# Side-chain swaps in a nanobody against 5-hydroxyisourate hydrolase

Target, 5-hydroxyisourate hydrolase from the Terrabacteria group: MADGRPTISTHVLDLATGDPAVGVDVALFRLADDGTPELVSELQTDDDGRIRDLLDGDELSPGEYQLAFDVGGYADEPDAFFQSAALALRISDAGRSYHVPLLLSPYGMSTYRGS

Starting nanobody: QVQLVESGGGLVQAGGSLRLSCAASGSIDGVDYMGWYRQAPGKQRELVAAIAINGTIFYGDFVKGRFTISRGNAKNTVYLQMNSLSVEDTAVYYCAALLDSEDPSDFNYWGQGTQVTVSS

Structure prediction before any mutation:
Amino acid sequence: MADGRPTISTHVLDLATGDPAVGVDVALFRLADDGTPELVSELQTDDDGRIRDLLDGDELSPGEYQLAFDVGGYADEPDAFFQSAALALRISDAGRSYHVPLLLSPYGMSTYRGS
Amino acid sequence: QVQLVESGGGLVQAGGSLRLSCAASGSIDGVDYMGWYRQAPGKQRELVAAIAINGTIFYGDFVKGRFTISRGNAKNTVYLQMNSLSVEDTAVYYCAALLDSEDPSDFNYWGQGTQVTVSS
């Protein structure tokens, strides 16, 4: 938890190298009642491949969120197959944090709700 | 902290097989990923095989169905069955584990490596 507040976090691992994926652009949106995505934050993974607080200091509220990773920008290769990954998240319990890692490689991607 | 211990490396003739094992010891709760990487002299480290906690498996392109990664029942051990080995498979093979917790010191752990040498 960032500063004890419930939040949303991620961790991107570059499976091709076994190292953290540093500098990956990640955007978090919250859907308005009419379904329009409203930007909450646009941050980059740090030297450990993490973003520890995608709410960027704001409080978590229940709602529908979209979490988007710019994997194409990270790969920076003309022939990269994966260009983006986007996850629709439904958060009902705003009293806890949610960790959503991404395992990234040219061969595939995997994500899950972590601890 | 976590320590990774590889075993099973050695010398084998081309066309032969080896089975590598990696056991994690210490506090291994929350291991999200374990896998194998290799590095030949003068080359960059490259993925051989990895298995995530959700069971998703990744192989490097060069594997071409010859190697199989599996996980032990306790989820703190991974195995790499390597079949149809060729001289190009000669490298140091490293076990790696990711403990994806809120503690940054638990990011990646690497074993010391085990040598695999394939003779023609």
């Amino acid at each position: 938890m960032a500063d004890g507040r419930p939040t949303i976090s991620t961790h991107v691992l570059d499976l091709a190298t076994g190292d953290p994926a540093v500098g990956v652009d990640v955007a978090l949106f919250r859907l308005a009642d009419d379904g329009t995505p409203e930007l909450v934050s646009e941050l980059q993974t740090d030297d450990d491949g993490r973003i520890r607080d995608l709410l960027d200091g704001d409080e978590l509220s229940p709602g529908e969120y979209q979490l988007a990773f710019d994997v194409g920008g990270y790969a920076d290769e003309p022939d990269a197959f994966f260009q983006s990954a986007a996850l629709a998240l439904r958060i009902s319990d705003a009293g806890r944090s949610y960790h959503v890692p991404l395992l990234l490689s040219p061969y595939g991607m995997s994500t899950y709700r972590g601890s | 902290q976590v320590q990774l211990v590889e075993s099973g490396g050695g010398l084998v003739q081309a066309g032969g097989s080896l089975r590598l094992s990696c056991a994690a010891s210490g506090s291994i709760d929350g291991v999200d990923y374990m896998g194998w990487y290799r590095q030949a002299p003068g080359k960059q480290r490259e993925l051989v095989a990895a298995i995530a906690i959700n069971g998703t498996i990744f192989y490097g392109d060069f594997v071409k169905g010859r190697f199989t990664i599996s996980r032990g029942n306790a989820k703190n051990t991974v195995y790499l069955q390597m079949n149809s080995l060729s001289v190009e498979d000669t490298a140091v093979y490293y076990c790696a584990a990711l403990l994806d917790s809120e503690d940054p010191s638990d990011f990646n752990y690497w074993g010391q490596g085990t040598q695999v040498t394939v003779s023609s």

The site spans target strands carrying H11, L13, G18, R50, H99 and S110, and loops carrying L15 and Y112. The binder meets it with all three CDR loops and part of its framework. Numbering is sequential along each chain and follows no antibody scheme. All structures and binding outcomes here are computed, and none is measured.

## 1. Positions 59 and 98

The first variant swaps Y to W at position 59 in CDR2 and L to T at position 98 in CDR3. Binder Y59 has no lasting target contact, while L98 rests against target L13. The pair is predicted to impair binding, so the starting sequence remains the working design. The variant cannot be placed reliably on the target, leaving no contacts to explain the loss.

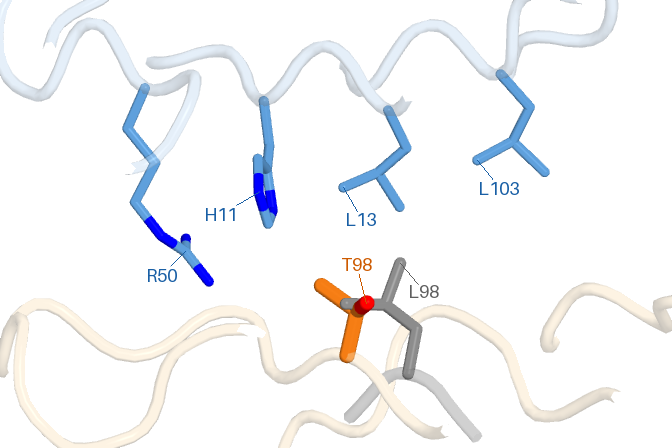
L to T at position 98 is shown near target H11, L13 and L103, with the old side chain gray, the new one orange and target residues blue. Dashes in these pictures mark polar contacts in a single prediction; the text goes by what most predictions agree on, which may be fewer bonds.

## 2. Positions 56, 98 and 108

The swaps are T to D at position 56 in CDR2, and L to G at position 98 and N to S at position 108 in CDR3. The old residues touch target S110, L13 and the G18 backbone, respectively. Predicted affinity rises, and all three swaps enter the working design.

Binder D56 adds a hydrogen bond to target S110, S108 preserves the bond to target G18, and G98 makes no persistent contact. The added bond may help, but no swap is isolated.

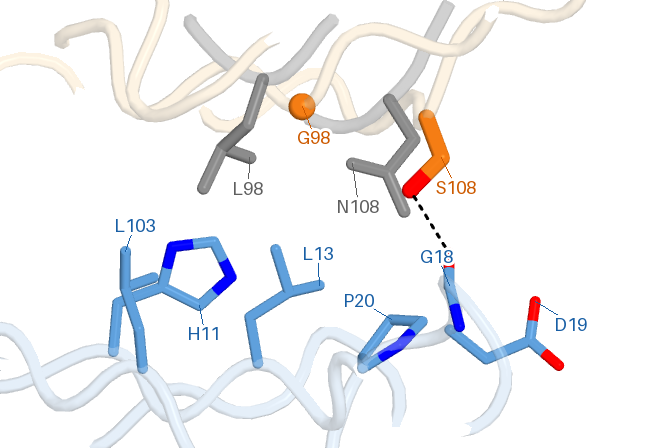
N to S at position 108 and L to G at position 98 appear with target L13, G18 and D19.

## 3. Positions 32 and 53

This variant combines D to A at position 32 in CDR1 with I to V at position 53 in CDR2. Binder D32 hydrogen-bonds to target Y112, and I53 lies against the same tyrosine. The variant is expected to be a much stronger binder and becomes the working design.

Binder A32 grazes target L13, L103 and Y112. V53 still meets the tyrosine, and binder D100 gains a hydrogen bond to it. Removing a charge from this largely nonpolar patch plausibly helps, although valine may share the credit.

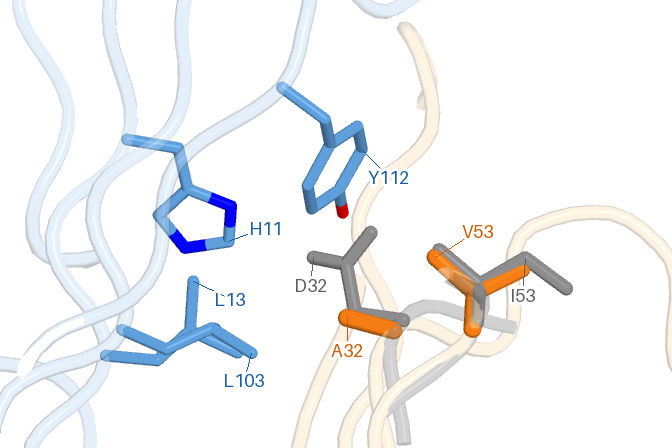
D to A at position 32 and I to V at position 53 appear with target L13, L103 and Y112.

## 4. Positions 56 and 107

D to Y at position 56 accompanies F to D at position 107 in CDR3. Binder D56 hydrogen-bonds to target S110, while F107 by now has no stable contact. The variant is inferior by the score and is set aside.

Binder Y56 touches target S110 without the bond, and D107 sits near target D48. Repulsion between the carboxylates, the lost bond or both may outweigh new contacts with target T111 and L103.

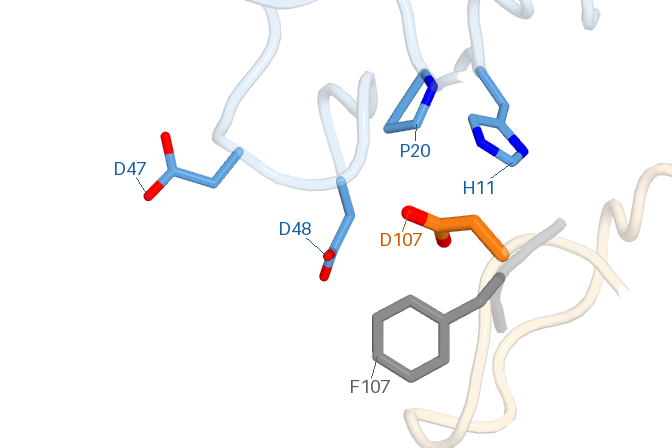
F to D at position 107 is shown with target P20, D47 and D48.

## 5. Position 33

Y to F at position 33 removes the hydroxyl from a CDR1 ring lying against target L13 and L15. The swap is predicted to be neutral, and Y33 stays. Phenylalanine covers both leucines and also touches target G18, suggesting that the ring matters more than its hydroxyl.

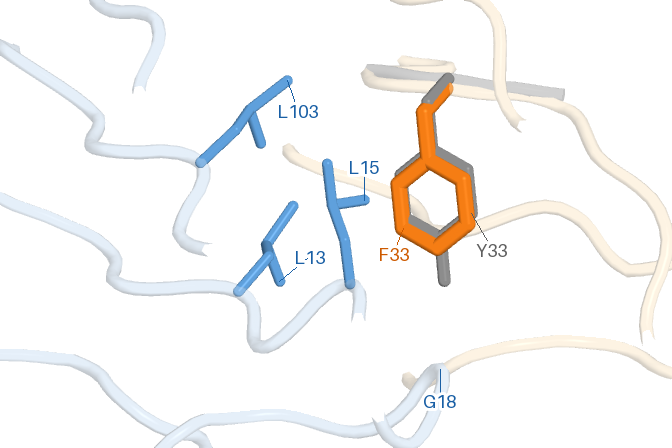
Y to F at position 33 appears beside target L13, L15 and G18.

## 6. Position 32

A to F at position 32 enlarges a side chain that only brushes target L13, L103 and Y112. Predicted affinity falls sharply, so alanine is kept.

Phenylalanine presses against all three and target P101, but binder D100 loses its P101 contact and its hydrogen bond to Y112. The ring probably crowds D100, at a cost that extra nonpolar contact does not repay.

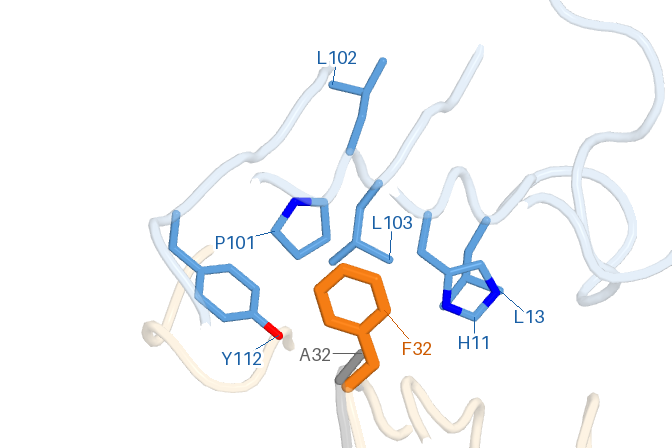
A to F at position 32 is shown among target L13, P101, L103 and Y112.

## 7. Position 56

D to H at position 56 replaces a hydrogen-bond partner of target S110. The variant is about equal by the score, and D56 remains. Histidine makes the same bond, and binder F58 gains contact with target L103. A negative charge therefore seems unnecessary here.

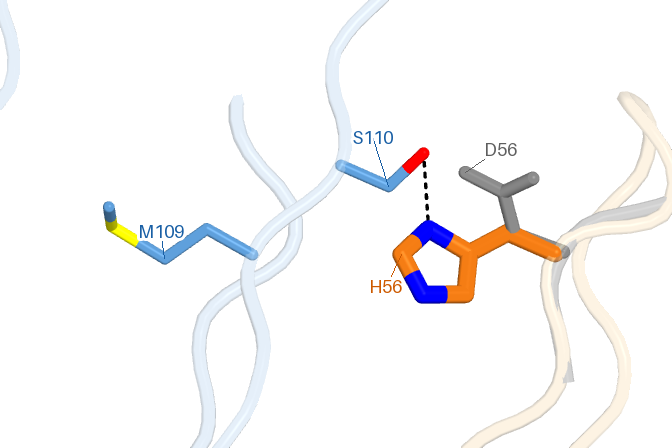
D to H at position 56 appears with target M109 and S110.

## 8. Positions 33, 56 and 99

The swaps are Y to E at position 33, D to H at position 56 and L to W at position 99 in CDR3. Binder Y33 covers target L13 and L15, D56 bonds to target S110, and L99 skims target H11 and L13. The combination is predicted to be strongly deleterious and is dropped.

The binder shifts, with E33 meeting target L103 and Y112 and W99 finding no steady partner. Binder D100 loses its bonds to target H11 and H99, though binder R45 gains a salt bridge to target D19. Since H56 alone is tolerated, the likely cause is a charge replacing the ring at 33, the bulk at 99, or both.

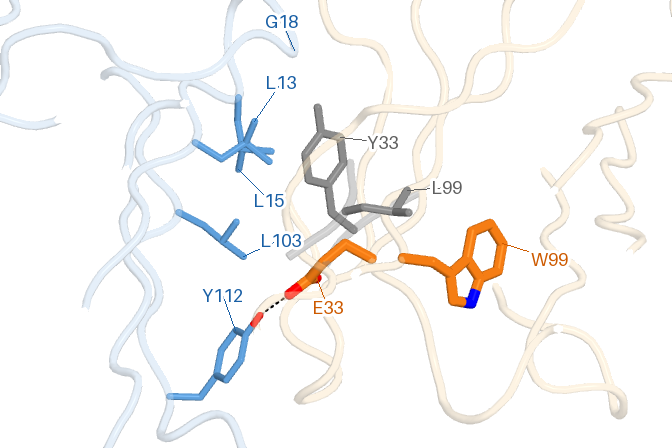
Y to E at position 33 and L to W at position 99 appear with target L13, L15, L103 and Y112.

## 9. Position 100

D to N at position 100 removes a CDR3 charge with little change in shape. Binder D100 hydrogen-bonds to target H11, H99 and Y112, touches P101 and forms a salt bridge with R50. The variant is expected to be a far weaker binder, and aspartate is retained.

Asparagine touches target P101 and Y112 and bonds to H99 through backbone, but the salt bridge and the bonds to H11 and Y112 disappear. Gains elsewhere do not compensate, so this polar cluster appears to need the carboxylate.

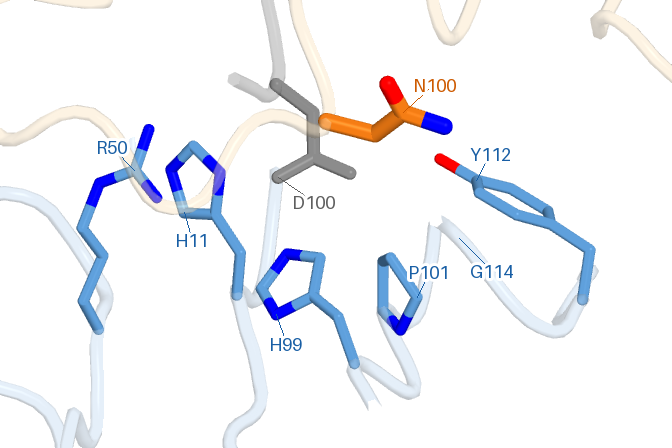
D to N at position 100 is shown among target H11, R50, H99 and Y112.

## 10. Positions 33, 56 and 103

This variant carries Y to G at position 33, D to P at position 56 and D to N at position 103 in CDR3. Binder Y33 contacts target L13 and L15, D56 bonds to target S110, and D103 just reaches target R50. It is far inferior by the score and is not kept.

No dependable binding geometry emerges. Losing the ring or constraining CDR2 with proline could be responsible, but the swaps cannot be separated.

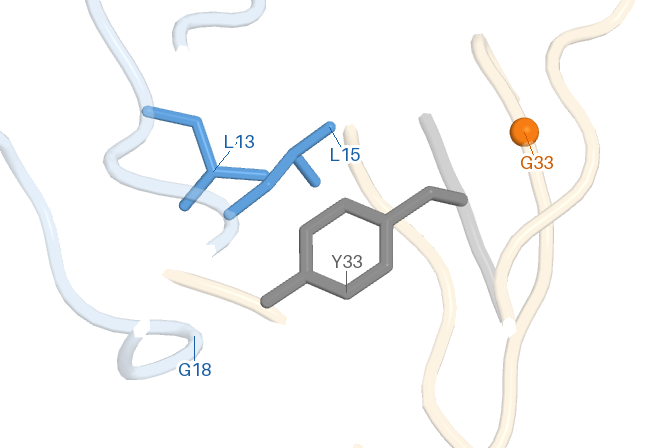
Y to G at position 33 appears with target L13, L15 and G18.

## 11. Position 101

S to I at position 101 alters a CDR3 residue whose backbone hydrogen-bonds to target R50. The swap is predicted to impair binding severely, and serine stays. The modelled complex is too uncertain for contacts to explain this. A branched, nonpolar side chain might disturb the loop beside binder D100.

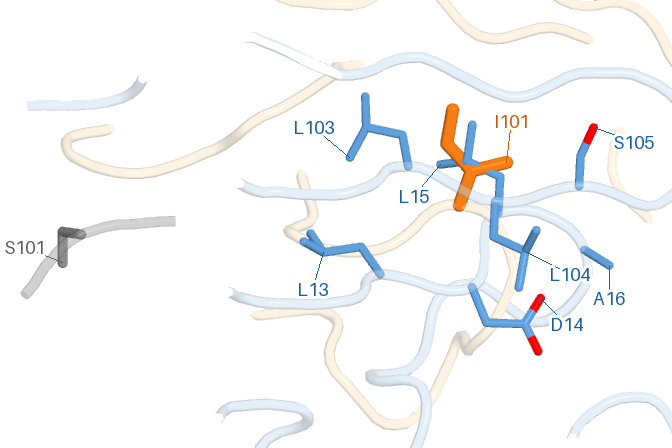
S to I at position 101 is overlaid on the earlier design's pose, with target L13, L15 and L103 drawn.

## 12. Position 107

F to S at position 107 puts a small polar group in place of a ring with no consistent target contact. The swap is predicted to be beneficial and joins the working design. Binder S107 hydrogen-bonds to target D48. A hydroxyl donor probably suits that carboxylate, whereas the aspartate of variant 4 presents a like charge.

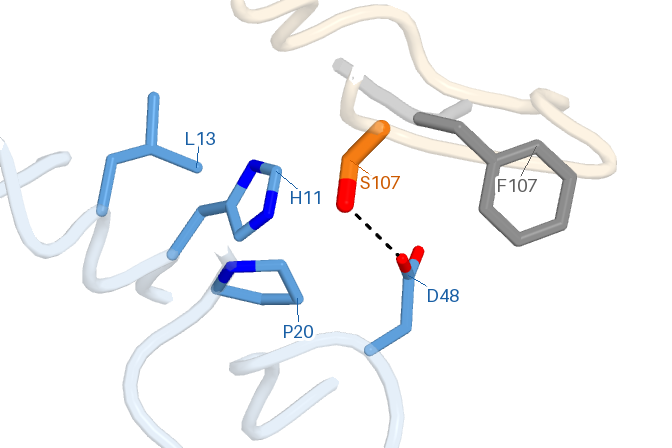
F to S at position 107 is shown with target P20 and D48.

## 13. Positions 32, 99 and 107

The swaps are A to G at position 32, L to E at position 99 and S to Y at position 107. Binder A32 grazes target L13, L103 and Y112, L99 brushes target H11, L13 and R50, and S107 bonds to target D48. Predicted affinity falls steeply, leaving the working design unchanged.

Binder G32 no longer reaches target L13, E99 makes backbone bonds to target H11 and R50, and the new tyrosine trades target D48 for P20. Binder D100 also loses its salt bridge, and S108 its bond to target G18. These polar losses may explain the fall, though no single swap can be blamed.

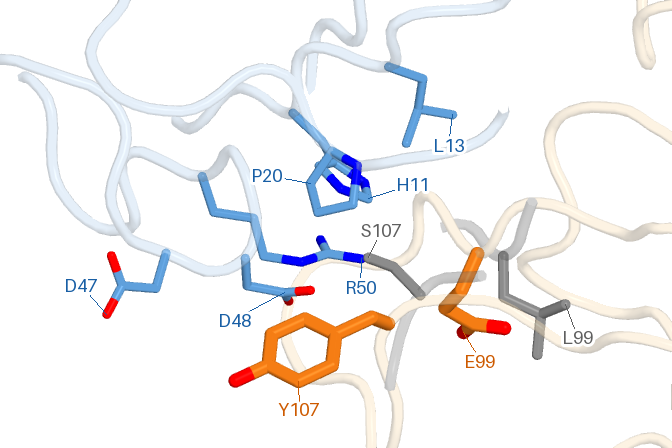
S to Y at position 107 and L to E at position 99 appear with target H11, P20, D48 and R50.

## 14. Positions 56 and 100

D to T at position 56 is paired with D to F at position 100. Binder D56 bonds to target S110, and D100 to target H11, R50, H99 and Y112. The pair is predicted to be highly deleterious and is discarded.

Binder T56 scarcely meets target S110, while F100 lies against target H11, L13, P101, L103 and Y112 without polar bonds. In line with variant 9, losing the carboxylate is a likely cause, although T56 may contribute.

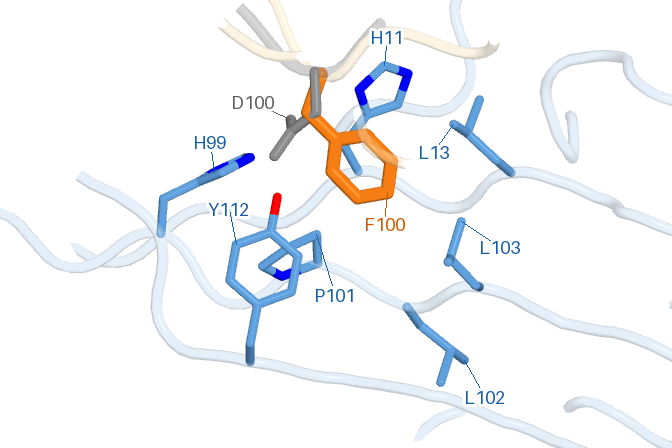
D to F at position 100 is shown among target H11, H99, P101 and Y112.

## 15. Positions 99 and 101

L to Q at position 99 comes with S to D at position 101. Binder L99 lightly touches target H11, L13 and R50, and the S101 backbone bonds to that arginine. Predicted affinity is essentially unchanged, and neither swap is adopted.

Both new residues repeat the old contacts, and binder S107 adds a bond to the target D48 backbone. The contacts may survive because they depend little on these side chains.

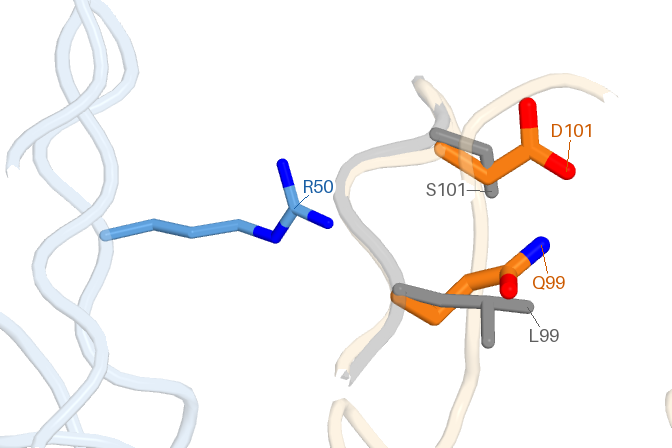
L to Q at position 99 and S to D at position 101 appear with target R50.

## 16. Positions 101 and 104

S to D at position 101 is combined with P to E at position 104 in CDR3. Binder S101 bonds through its backbone to target R50, against which P104 rests. The pair is predicted to be neutral, so the working design stands.

Binder D101 keeps the bond, E104 leaves the arginine and grazes target D48, and S107 again bonds to the D48 backbone. The proline contact seems dispensable in this setting.

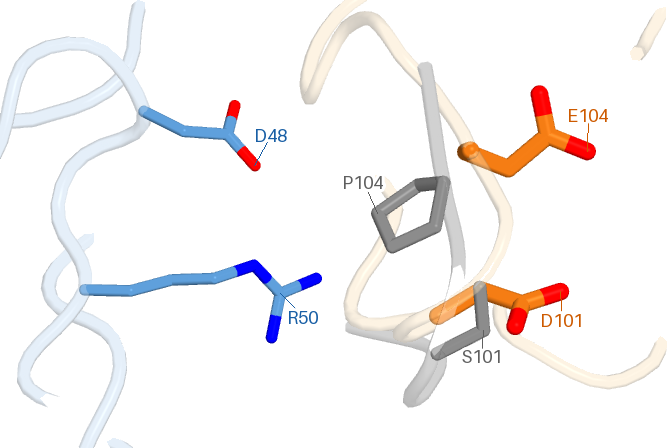
S to D at position 101 and P to E at position 104 appear with target D48 and R50.

## Best design and target preferences

Variant 12 is the best design and is far superior to the start by the score. It carries A32, V53, D56, G98, S107 and S108, and its interface is predicted with confidence.

Final sequence: QVQLVESGGGLVQAGGSLRLSCAASGSIDGVAYMGWYRQAPGKQRELVAAIAVNGDIFYGDFVKGRFTISRGNAKNTVYLQMNSLSVEDTAVYYCAAGLDSEDPSDSSYWGQGTQVTVSS

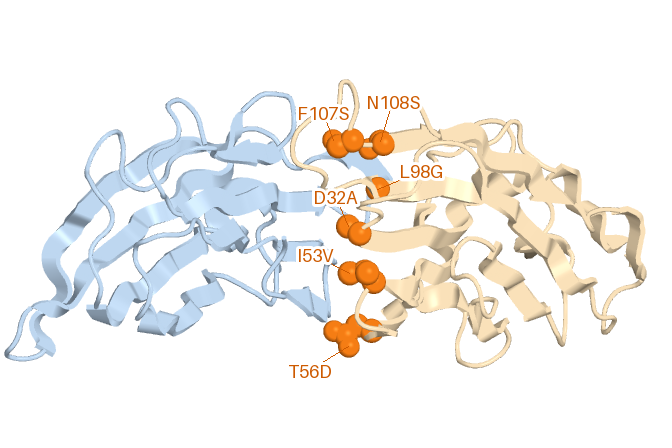
The final complex shows the target in pale blue and the binder in pale orange, with side chains that differ from the start as orange spheres.

Above all, the predictions favor aspartate at binder position 100, facing target H11, R50, H99 and Y112. They also favor alanine at binder position 32, an aromatic ring at 33 over target L13 and L15, a hydrogen-bonding side chain at 56 for target S110, and a small donor at 107 for target D48. Binder Y37, N54, F58, D61 and W110 supply further contacts but are never varied.

The predictions disfavor removing the charge at binder position 100, adding bulk at 32 and placing isoleucine at 101, where serine or aspartate is tolerated. Less certainly, because the evidence comes from combined swaps, they disfavor losing the ring at 33 and placing an acid or a tyrosine at 107.